The target is a YcfA family protein. The site considered here runs along a helix near its N-terminus, through a glycine turn and onto the neighbouring strands and loop, with a later helix at its edge.

Target sequence: MPKLSPINATKLIEILSKQGFVKIRQNGSHVRLEHPDGRQTSVPVHSGENVRVGLLRKILRDVNISRDEFEKQK

The binder is a 118-residue nanobody that starts as: QVQLVESGGGLVQPGGSLRLSCAASGFIISSNAMTWVRQAPGKGPEWIAVISATDRTYRTDSTKGRFTISRDNAKNTLYLQMTSLKPEDTALYYCAKATYYSPYGSYRGPGTQVTVSS

Predicted starting complex, target first:
Amino acid sequence: MPKLSPINATKLIEILSKQGFVKIRQNGSHVRLEHPDGRQTSVPVHSGENVRVGLLRKILRDVNISRDEFEKQK
Amino acid sequence: QVQLVESGGGLVQPGGSLRLSCAASGFIISSNAMTWVRQAPGKGPEWIAVISATDRTYRTDSTKGRFTISRDNAKNTLYLQMTSLKPEDTALYYCAKATYYSPYGSYRGPGTQVTVSS
Repeated sequence: MPKLSPINATKLIEILSKQGFVKIRQNGSHVRLEHPDGRQTSVPVHSGENVRVGLLRKILRDVNISRDEFEKQK
Repeated sequence: QVQLVESGGGLVQPGGSLRLSCAASGFIISSNAMTWVRQAPGKGPEWIAVISATDRTYRTDSTKGRFTISRDNAKNTLYLQMTSLKPEDTALYYCAKATYYSPYGSYRGPGTQVTVSS
């Protein structure tokens, strides 16, 4: 039973881009991503820091990607 | 060298169908999100559809479900099946590798012209 773990922000953005998400703006360290179907989320990008599990879970919920689907792409 | 080459366009009457093809070389389309975009004369580009690296498809509401994106991974080729074509579908259609940097993708081909007229 794989559990979510922190992930590098750049790697998370790469995974989202392979699902069709595109950067629409950046406000400081936060990158706003939007899918053409209207789904949106924000990813904080801090040098050397991972996205923690709580925020990762929220992001995956925003984009409607299951834990299993996400783990396959890591 | 990444390259995309579109084909299958042409002149068709309203109500007709076309299947556009996009042959890819220099990268594997099944590992990437791929997109179709069109541009009518004098207008900005319009996103049409995307297929994700996990084969989920998404399409613009403006075509009202008439266009379907797909791909044949063995041929490294992307498709756009268009039905019930209307004069407003007249445009240059191109495919691209979807990237996070642009809603219209990267490495687009030269495009294939679709003209819908009686």

Every structure here is computed, and every verdict on binding is a prediction from a modelled interface, not a measurement. Residues are numbered sequentially along each chain, without an antibody scheme, and all mutations are in the binder's three variable loops, CDR1 to CDR3. The starting design is the initial running best. It cannot be placed reliably on the target, so its residues have no assignable contacts.

The first candidate carries aspartate in place of Ser31 in CDR1 and serine in place of Tyr104 in CDR3. It scores below the starting design. Its placement is also uncertain, so no contact explains the result.

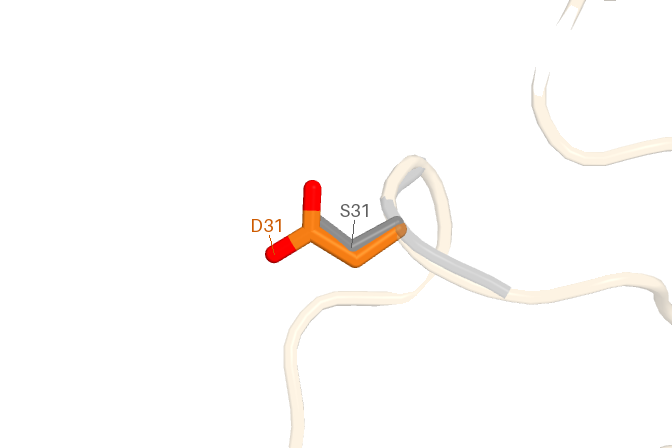
Aspartate (orange) in place of Ser31 (gray), with the old binder laid onto the new pose; target residues, blue in close-ups, are too distant to appear. Here and below, any dashes link polar atoms that lie close in one sampled model; the description keeps to bonds found in a majority of the models.

The second candidate has serine in place of Tyr104 alone. It comes out behind in the prediction, still without a defined binding mode that could account for the drop.

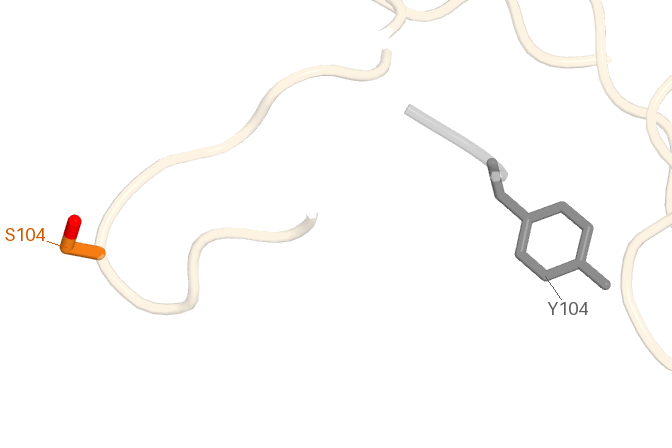
Serine in place of Tyr104, with the old binder superposed on the new pose and no target residue nearby.

Arginine in place of Tyr58 gives CDR2 a long, positively charged side chain. The prediction puts this candidate below the running best and offers no dependable interface to say why.

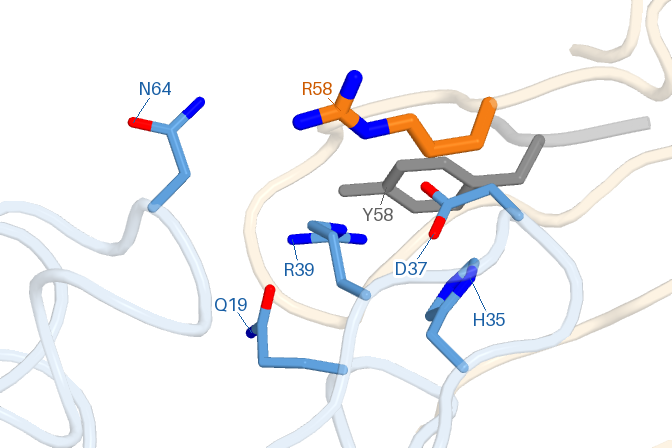
Arginine in place of Tyr58, with target residues including His35, Asp37 and Arg39.

Tyrosine in place of Ser31, with aspartate in place of Tyr100, adds a ring to CDR1 and takes one from CDR3. The pair falls behind, and with the pose unresolved, neither mutation can be singled out.

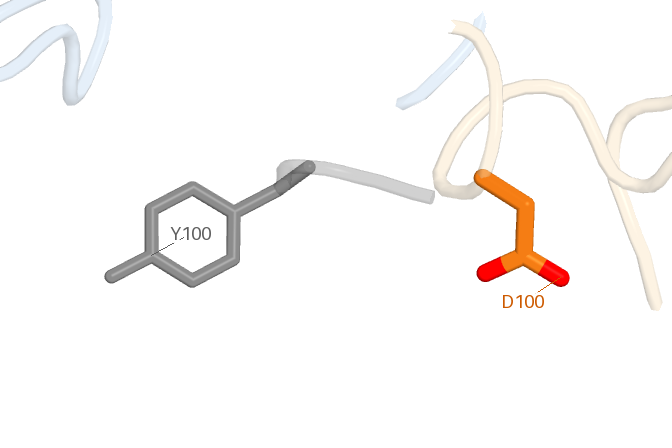
Aspartate in place of Tyr100, with the old binder superposed on the new pose and no target residue in range.

Another candidate enlarges two small polar residues, with glutamine in place of Ser52 in CDR2 and tryptophan in place of Thr99 in CDR3. It scores below the running best. The extra bulk does not settle the binder on the target.

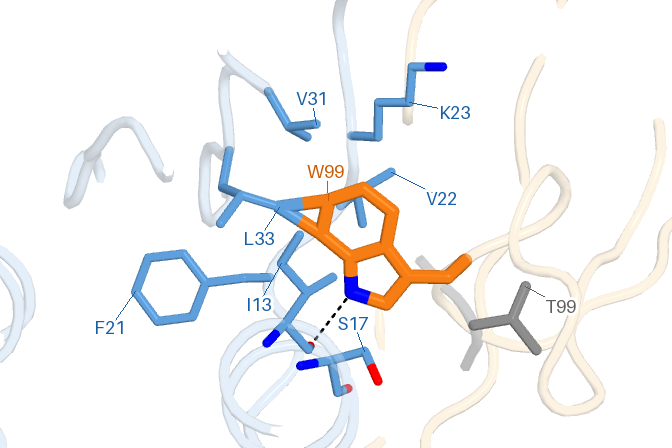
Tryptophan in place of Thr99, with target residues including Ser17, Phe21 and Val22.

Within CDR2, tryptophan in place of Ala53 is combined with asparagine in place of Tyr58. The starting design stays ahead, and the candidate's position is too doubtful to suggest a cause.

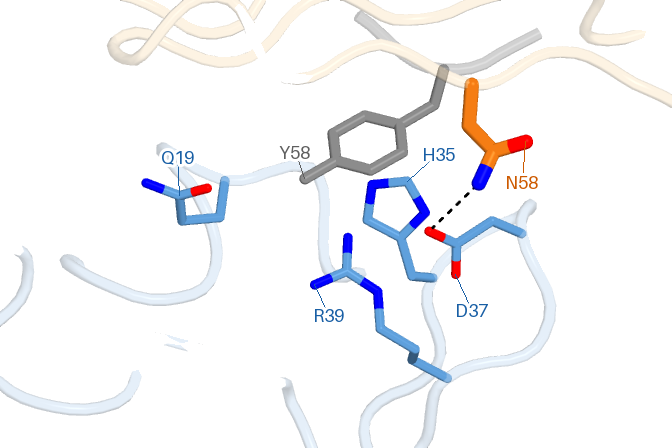
Asparagine in place of Tyr58, with target Gln19, His35, Asp37 and Arg39.

Leucine in place of Tyr58 keeps a hydrophobic side chain without the ring or hydroxyl. This candidate scores below the running best and again lacks a reliable pose. Since arginine also falls behind here, tyrosine itself may be preferred.

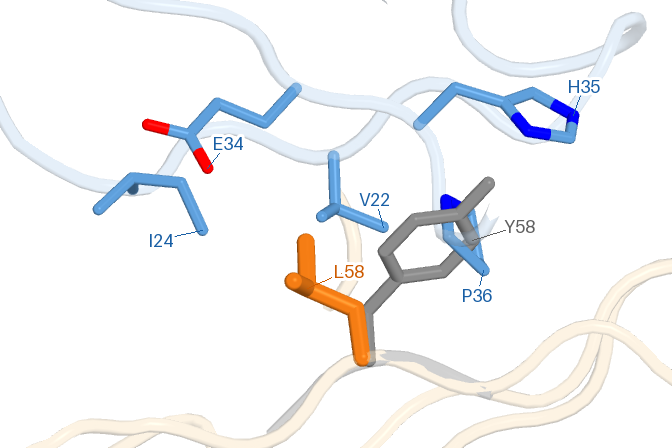
Leucine in place of Tyr58, with the old binder superposed on the new pose near target Val22, His35 and Pro36.

Aspartate in place of Ser52 adds a negative charge to CDR2. It comes out behind, with no trustworthy contacts to interpret, and the starting design remains the running best.

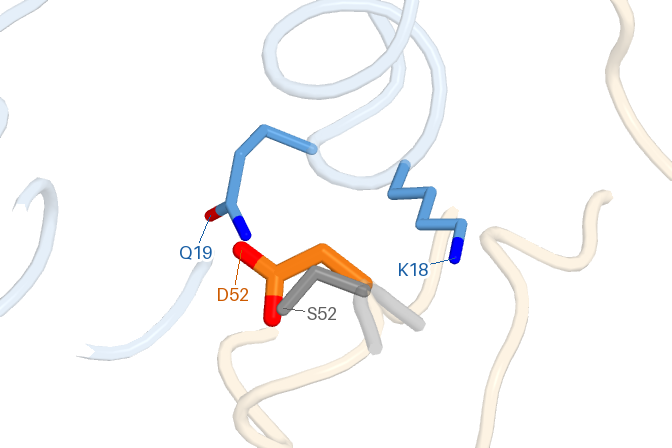
Aspartate in place of Ser52, with target Lys18 and Gln19.

The next candidate puts two β-branched residues into CDR3: isoleucine in place of Ala98 and threonine in place of Ser102. It comes out ahead in the prediction, and both mutations are carried forward. The binder now has a well-defined pose, in which Ile98 rests on target Gly20 and Thr102 grazes target Val22. Glycine leaves the backbone exposed, and isoleucine may fill the space above it better than alanine, although the gain belongs to the pair.

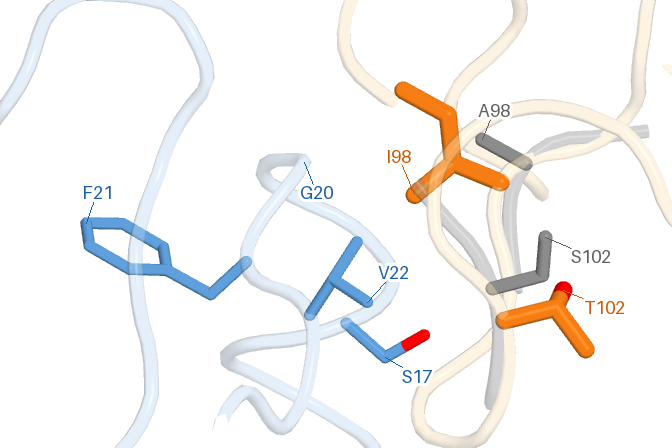
Isoleucine in place of Ala98 and threonine in place of Ser102, with target Ser17, Gly20, Phe21 and Val22.

On this background come glutamate in place of Ile98, which covers target Gly20, and lysine in place of Tyr100. That tyrosine lies against target Ile13, Lys23, Val31 and Leu33 and makes backbone hydrogen bonds to Ser17 and Lys23. The candidate scores far below the running best, and the defined pose is lost. Charged groups are costly to bury, which probably makes one or both unsuited to these largely nonpolar contacts.

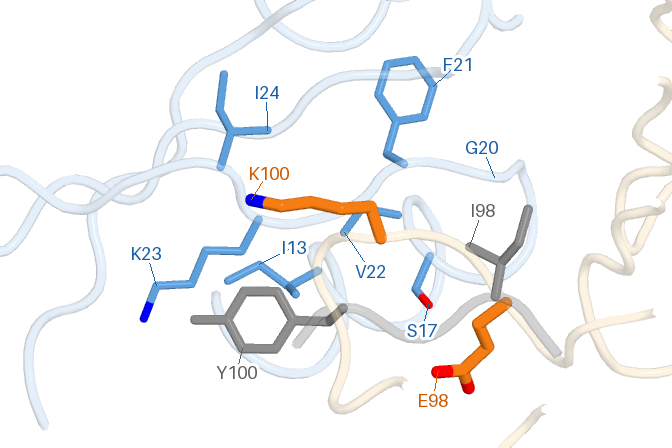
Glutamate in place of Ile98 and lysine in place of Tyr100, overlaid on the earlier pose near target Ile13, Gly20 and Lys23.

Asparagine in place of Thr54 is paired with alanine in place of Thr102. In CDR2, Thr54 hydrogen-bonds to target Gln19 and Glu69 and leans on Gln73, while Thr102 only brushes target Val22. The candidate scores about level with the running best and is not kept. Asn54 makes just faint contact with Gln19 and Glu69, and Ala102 still brushes Val22. The lost hydrogen bonds may be worth little because water can replace them, unless the two mutations offset each other.

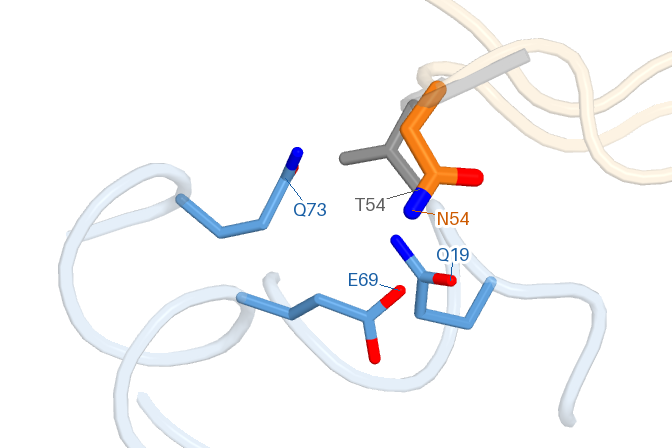
Asparagine in place of Thr54, with target Gln19, Glu69 and Gln73.

Valine in place of Pro103 alters a CDR3 residue that sits against target Val22. The result is far behind in the prediction, with no settled pose. Valine is similarly sized and also nonpolar, so the loss may reflect the constraint that proline's ring places on the backbone.

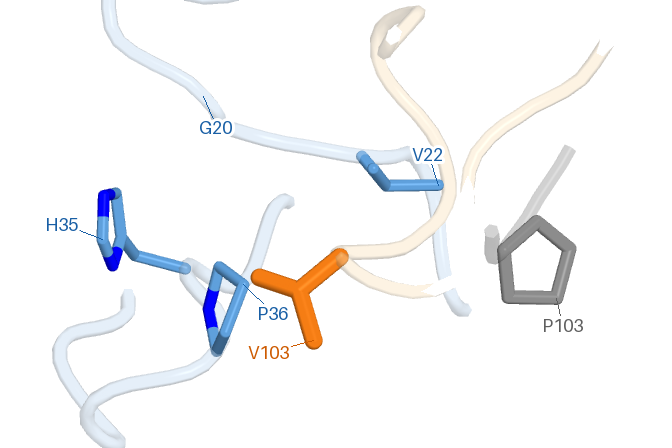
Valine in place of Pro103, overlaid on the earlier pose with target Gly20, Val22, His35 and Pro36.

Leucine in place of Pro103 offers the same target valine a larger, more flexible partner. It too scores far below the running best and cannot be placed with confidence. The failure of both hydrophobic replacements supports the inference that proline shapes the loop.

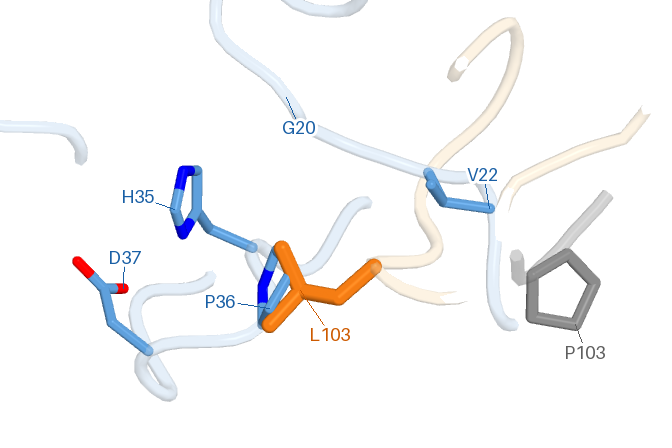
Leucine in place of Pro103, overlaid on the earlier pose near target Val22, His35 and Pro36.

Phenylalanine in place of Ala33 in CDR1 and glycine in place of Ser52 change the residues that meet target Lys18 and Gln19, respectively. This candidate comes out far behind, and its binding mode becomes uncertain. The ring may crowd the end of the target helix, or glycine may loosen CDR2; the two effects cannot be separated.

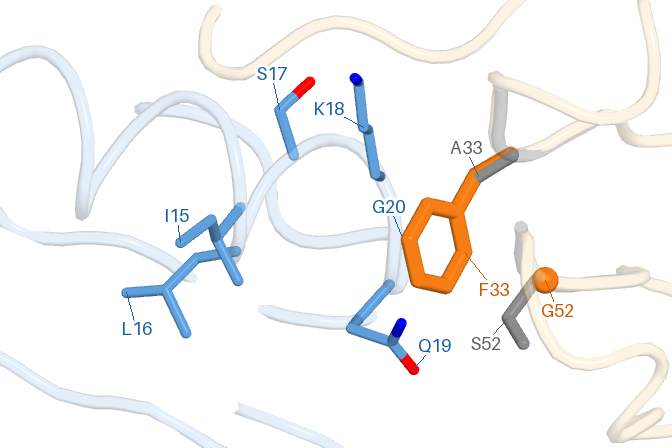
Phenylalanine in place of Ala33 and glycine in place of Ser52, overlaid on the earlier pose near target Lys18 and Gln19.

In CDR3, aspartate in place of Thr99 accompanies isoleucine in place of Ser106. Thr99 lightly touches target Ser17, Phe21 and Val22, whereas Ser106 has no consistent partner. The candidate scores above the running best and replaces it. Asp99 only skims Ser17 and Val22, and Ile106 makes no lasting contact, so neither directly explains the gain. Elsewhere, binder Val50 now meets target His35 and binder Tyr58 meets target Arg39, suggesting a shift in how the nanobody sits.

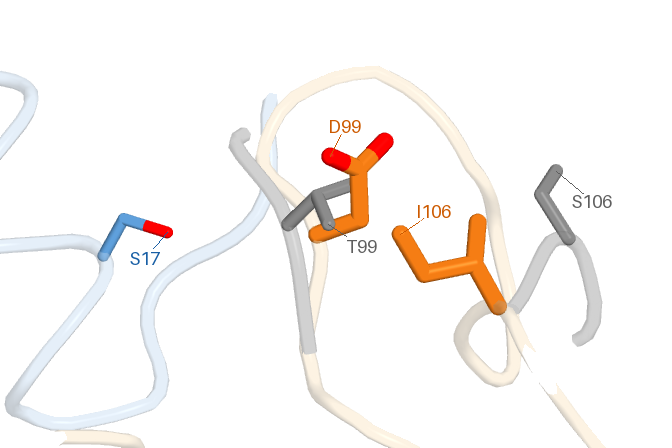
Aspartate in place of Thr99 and isoleucine in place of Ser106, with target Ser17.

Serine in place of Thr54 is combined with asparagine in place of Tyr100. Thr54 hydrogen-bonds to target Gln19 and Glu69 and touches Gln73, while Tyr100 lies against target Ile13, Lys23, Val31 and Leu33 and pairs with the Lys23 backbone. The candidate scores far below the running best and has no reliable pose. Because position 54 tolerates asparagine in an earlier candidate, the likelier cause is the loss of the ring at 100, whose nonpolar patch a short amide would cover poorly.

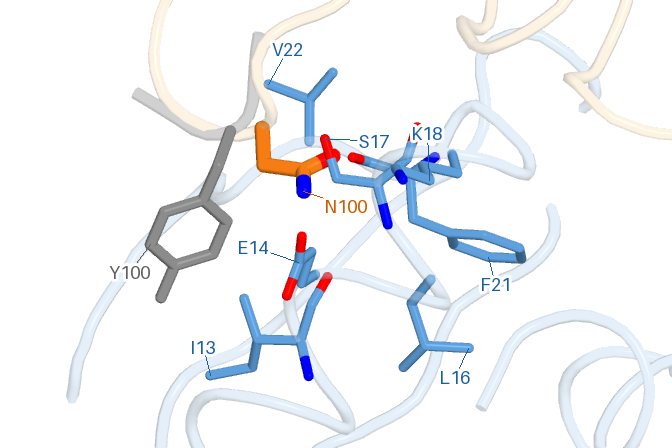
Asparagine in place of Tyr100, overlaid on the earlier pose near target Ile13, Ser17 and Val22.

Valine in place of Ile98 and leucine in place of Thr102 revisit the contact with target Gly20 and the marginal one with Val22. The prediction leaves this candidate behind the running best. Val98 still covers Gly20, but Leu102 has no stable contact, and binder Val50 parts from target His35. Either mutation could have disturbed the seating of the loops.

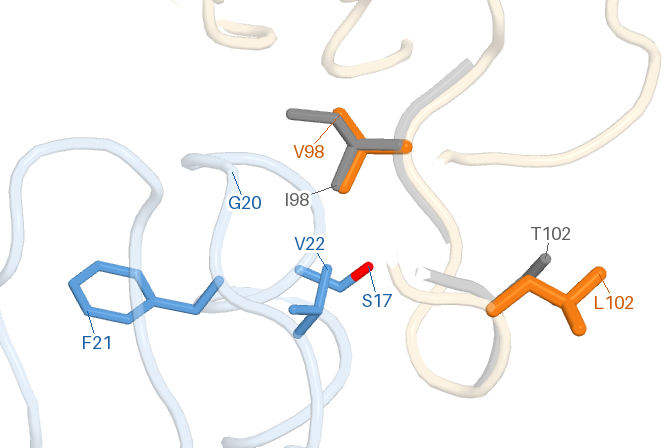
Valine in place of Ile98 and leucine in place of Thr102, with target Ser17, Gly20, Phe21 and Val22.

Serine in place of Tyr104 removes a CDR3 ring that has no consistent partner on the target. The candidate comes out far ahead in the prediction and becomes the running best. Ser104 only grazes target Val22 and Lys23, but contacts change elsewhere. The binder's framework Trp47 reaches target Val22, and its Tyr58 rests on target Pro36 and hydrogen-bonds to that residue's backbone. Meanwhile, binder Val50 and Thr54 leave target His35 and Gln73, and binder Arg56 loses a salt bridge to target Glu69. The smaller side chain may let the nanobody tilt toward the Pro36 loop. The same mutation falls behind on the starting design, so its benefit appears to depend on the other CDR3 mutations.

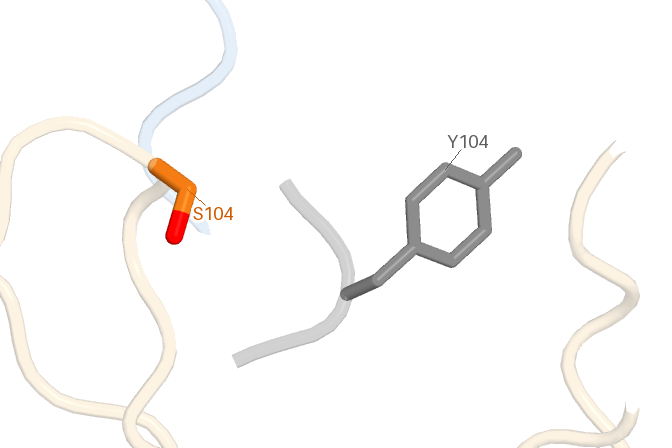
Serine in place of Tyr104, with the old binder laid onto the new pose and no target residue close enough to be drawn.

This candidate is the best overall and scores far above the starting design. It carries Ile98, Asp99, Thr102, Ser104 and Ile106, all in CDR3, and its interface is predicted with confidence.

Final sequence: QVQLVESGGGLVQPGGSLRLSCAASGFIISSNAMTWVRQAPGKGPEWIAVISATDRTYRTDSTKGRFTISRDNAKNTLYLQMTSLKPEDTALYYCAKIDYYTPSGIYRGPGTQVTVSS

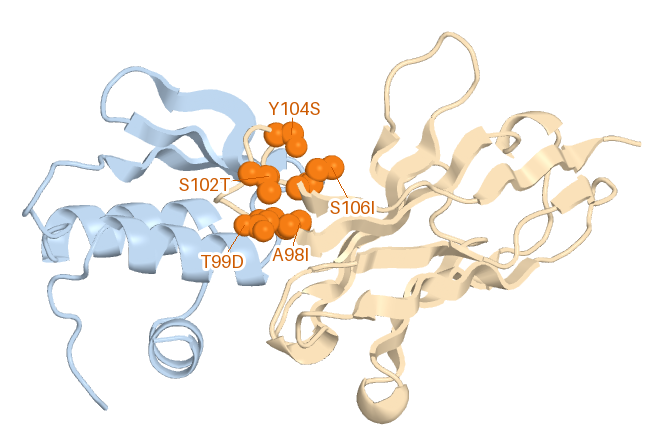
The whole final complex, with the target pale blue, the binder pale orange and the side chains that differ from the start as orange spheres.

Against this target, the predictions favor a CDR3 that covers the helix, turn and strand with largely nonpolar side chains. Binder position 98 suits isoleucine, over target Ser17, Gly20 and Val22, and position 100 suits an aromatic ring, against target Ile13, Lys23 and Val31. The backbones of binder Tyr100 and Thr102 hydrogen-bond to target Lys23, while binder Tyr101, which is never varied, meets target Thr10 and hydrogen-bonds to Glu14. Proline is preferred at 103, and a small serine at 104 once the other CDR3 mutations are present.

Outside CDR3, the favored binder keeps small residues at 33, 52 and 53 against target Lys18 and Gln19, a polar residue at 54, and the rings of Trp47 and Tyr58, together with Val50, around target Pro36. The predictions argue against replacing binder Pro103 or Tyr58. Less certainly, because the evidence comes from paired mutations, they also disfavor charge at 98, a charged or short polar residue at 100, and bulk at 33 or 53.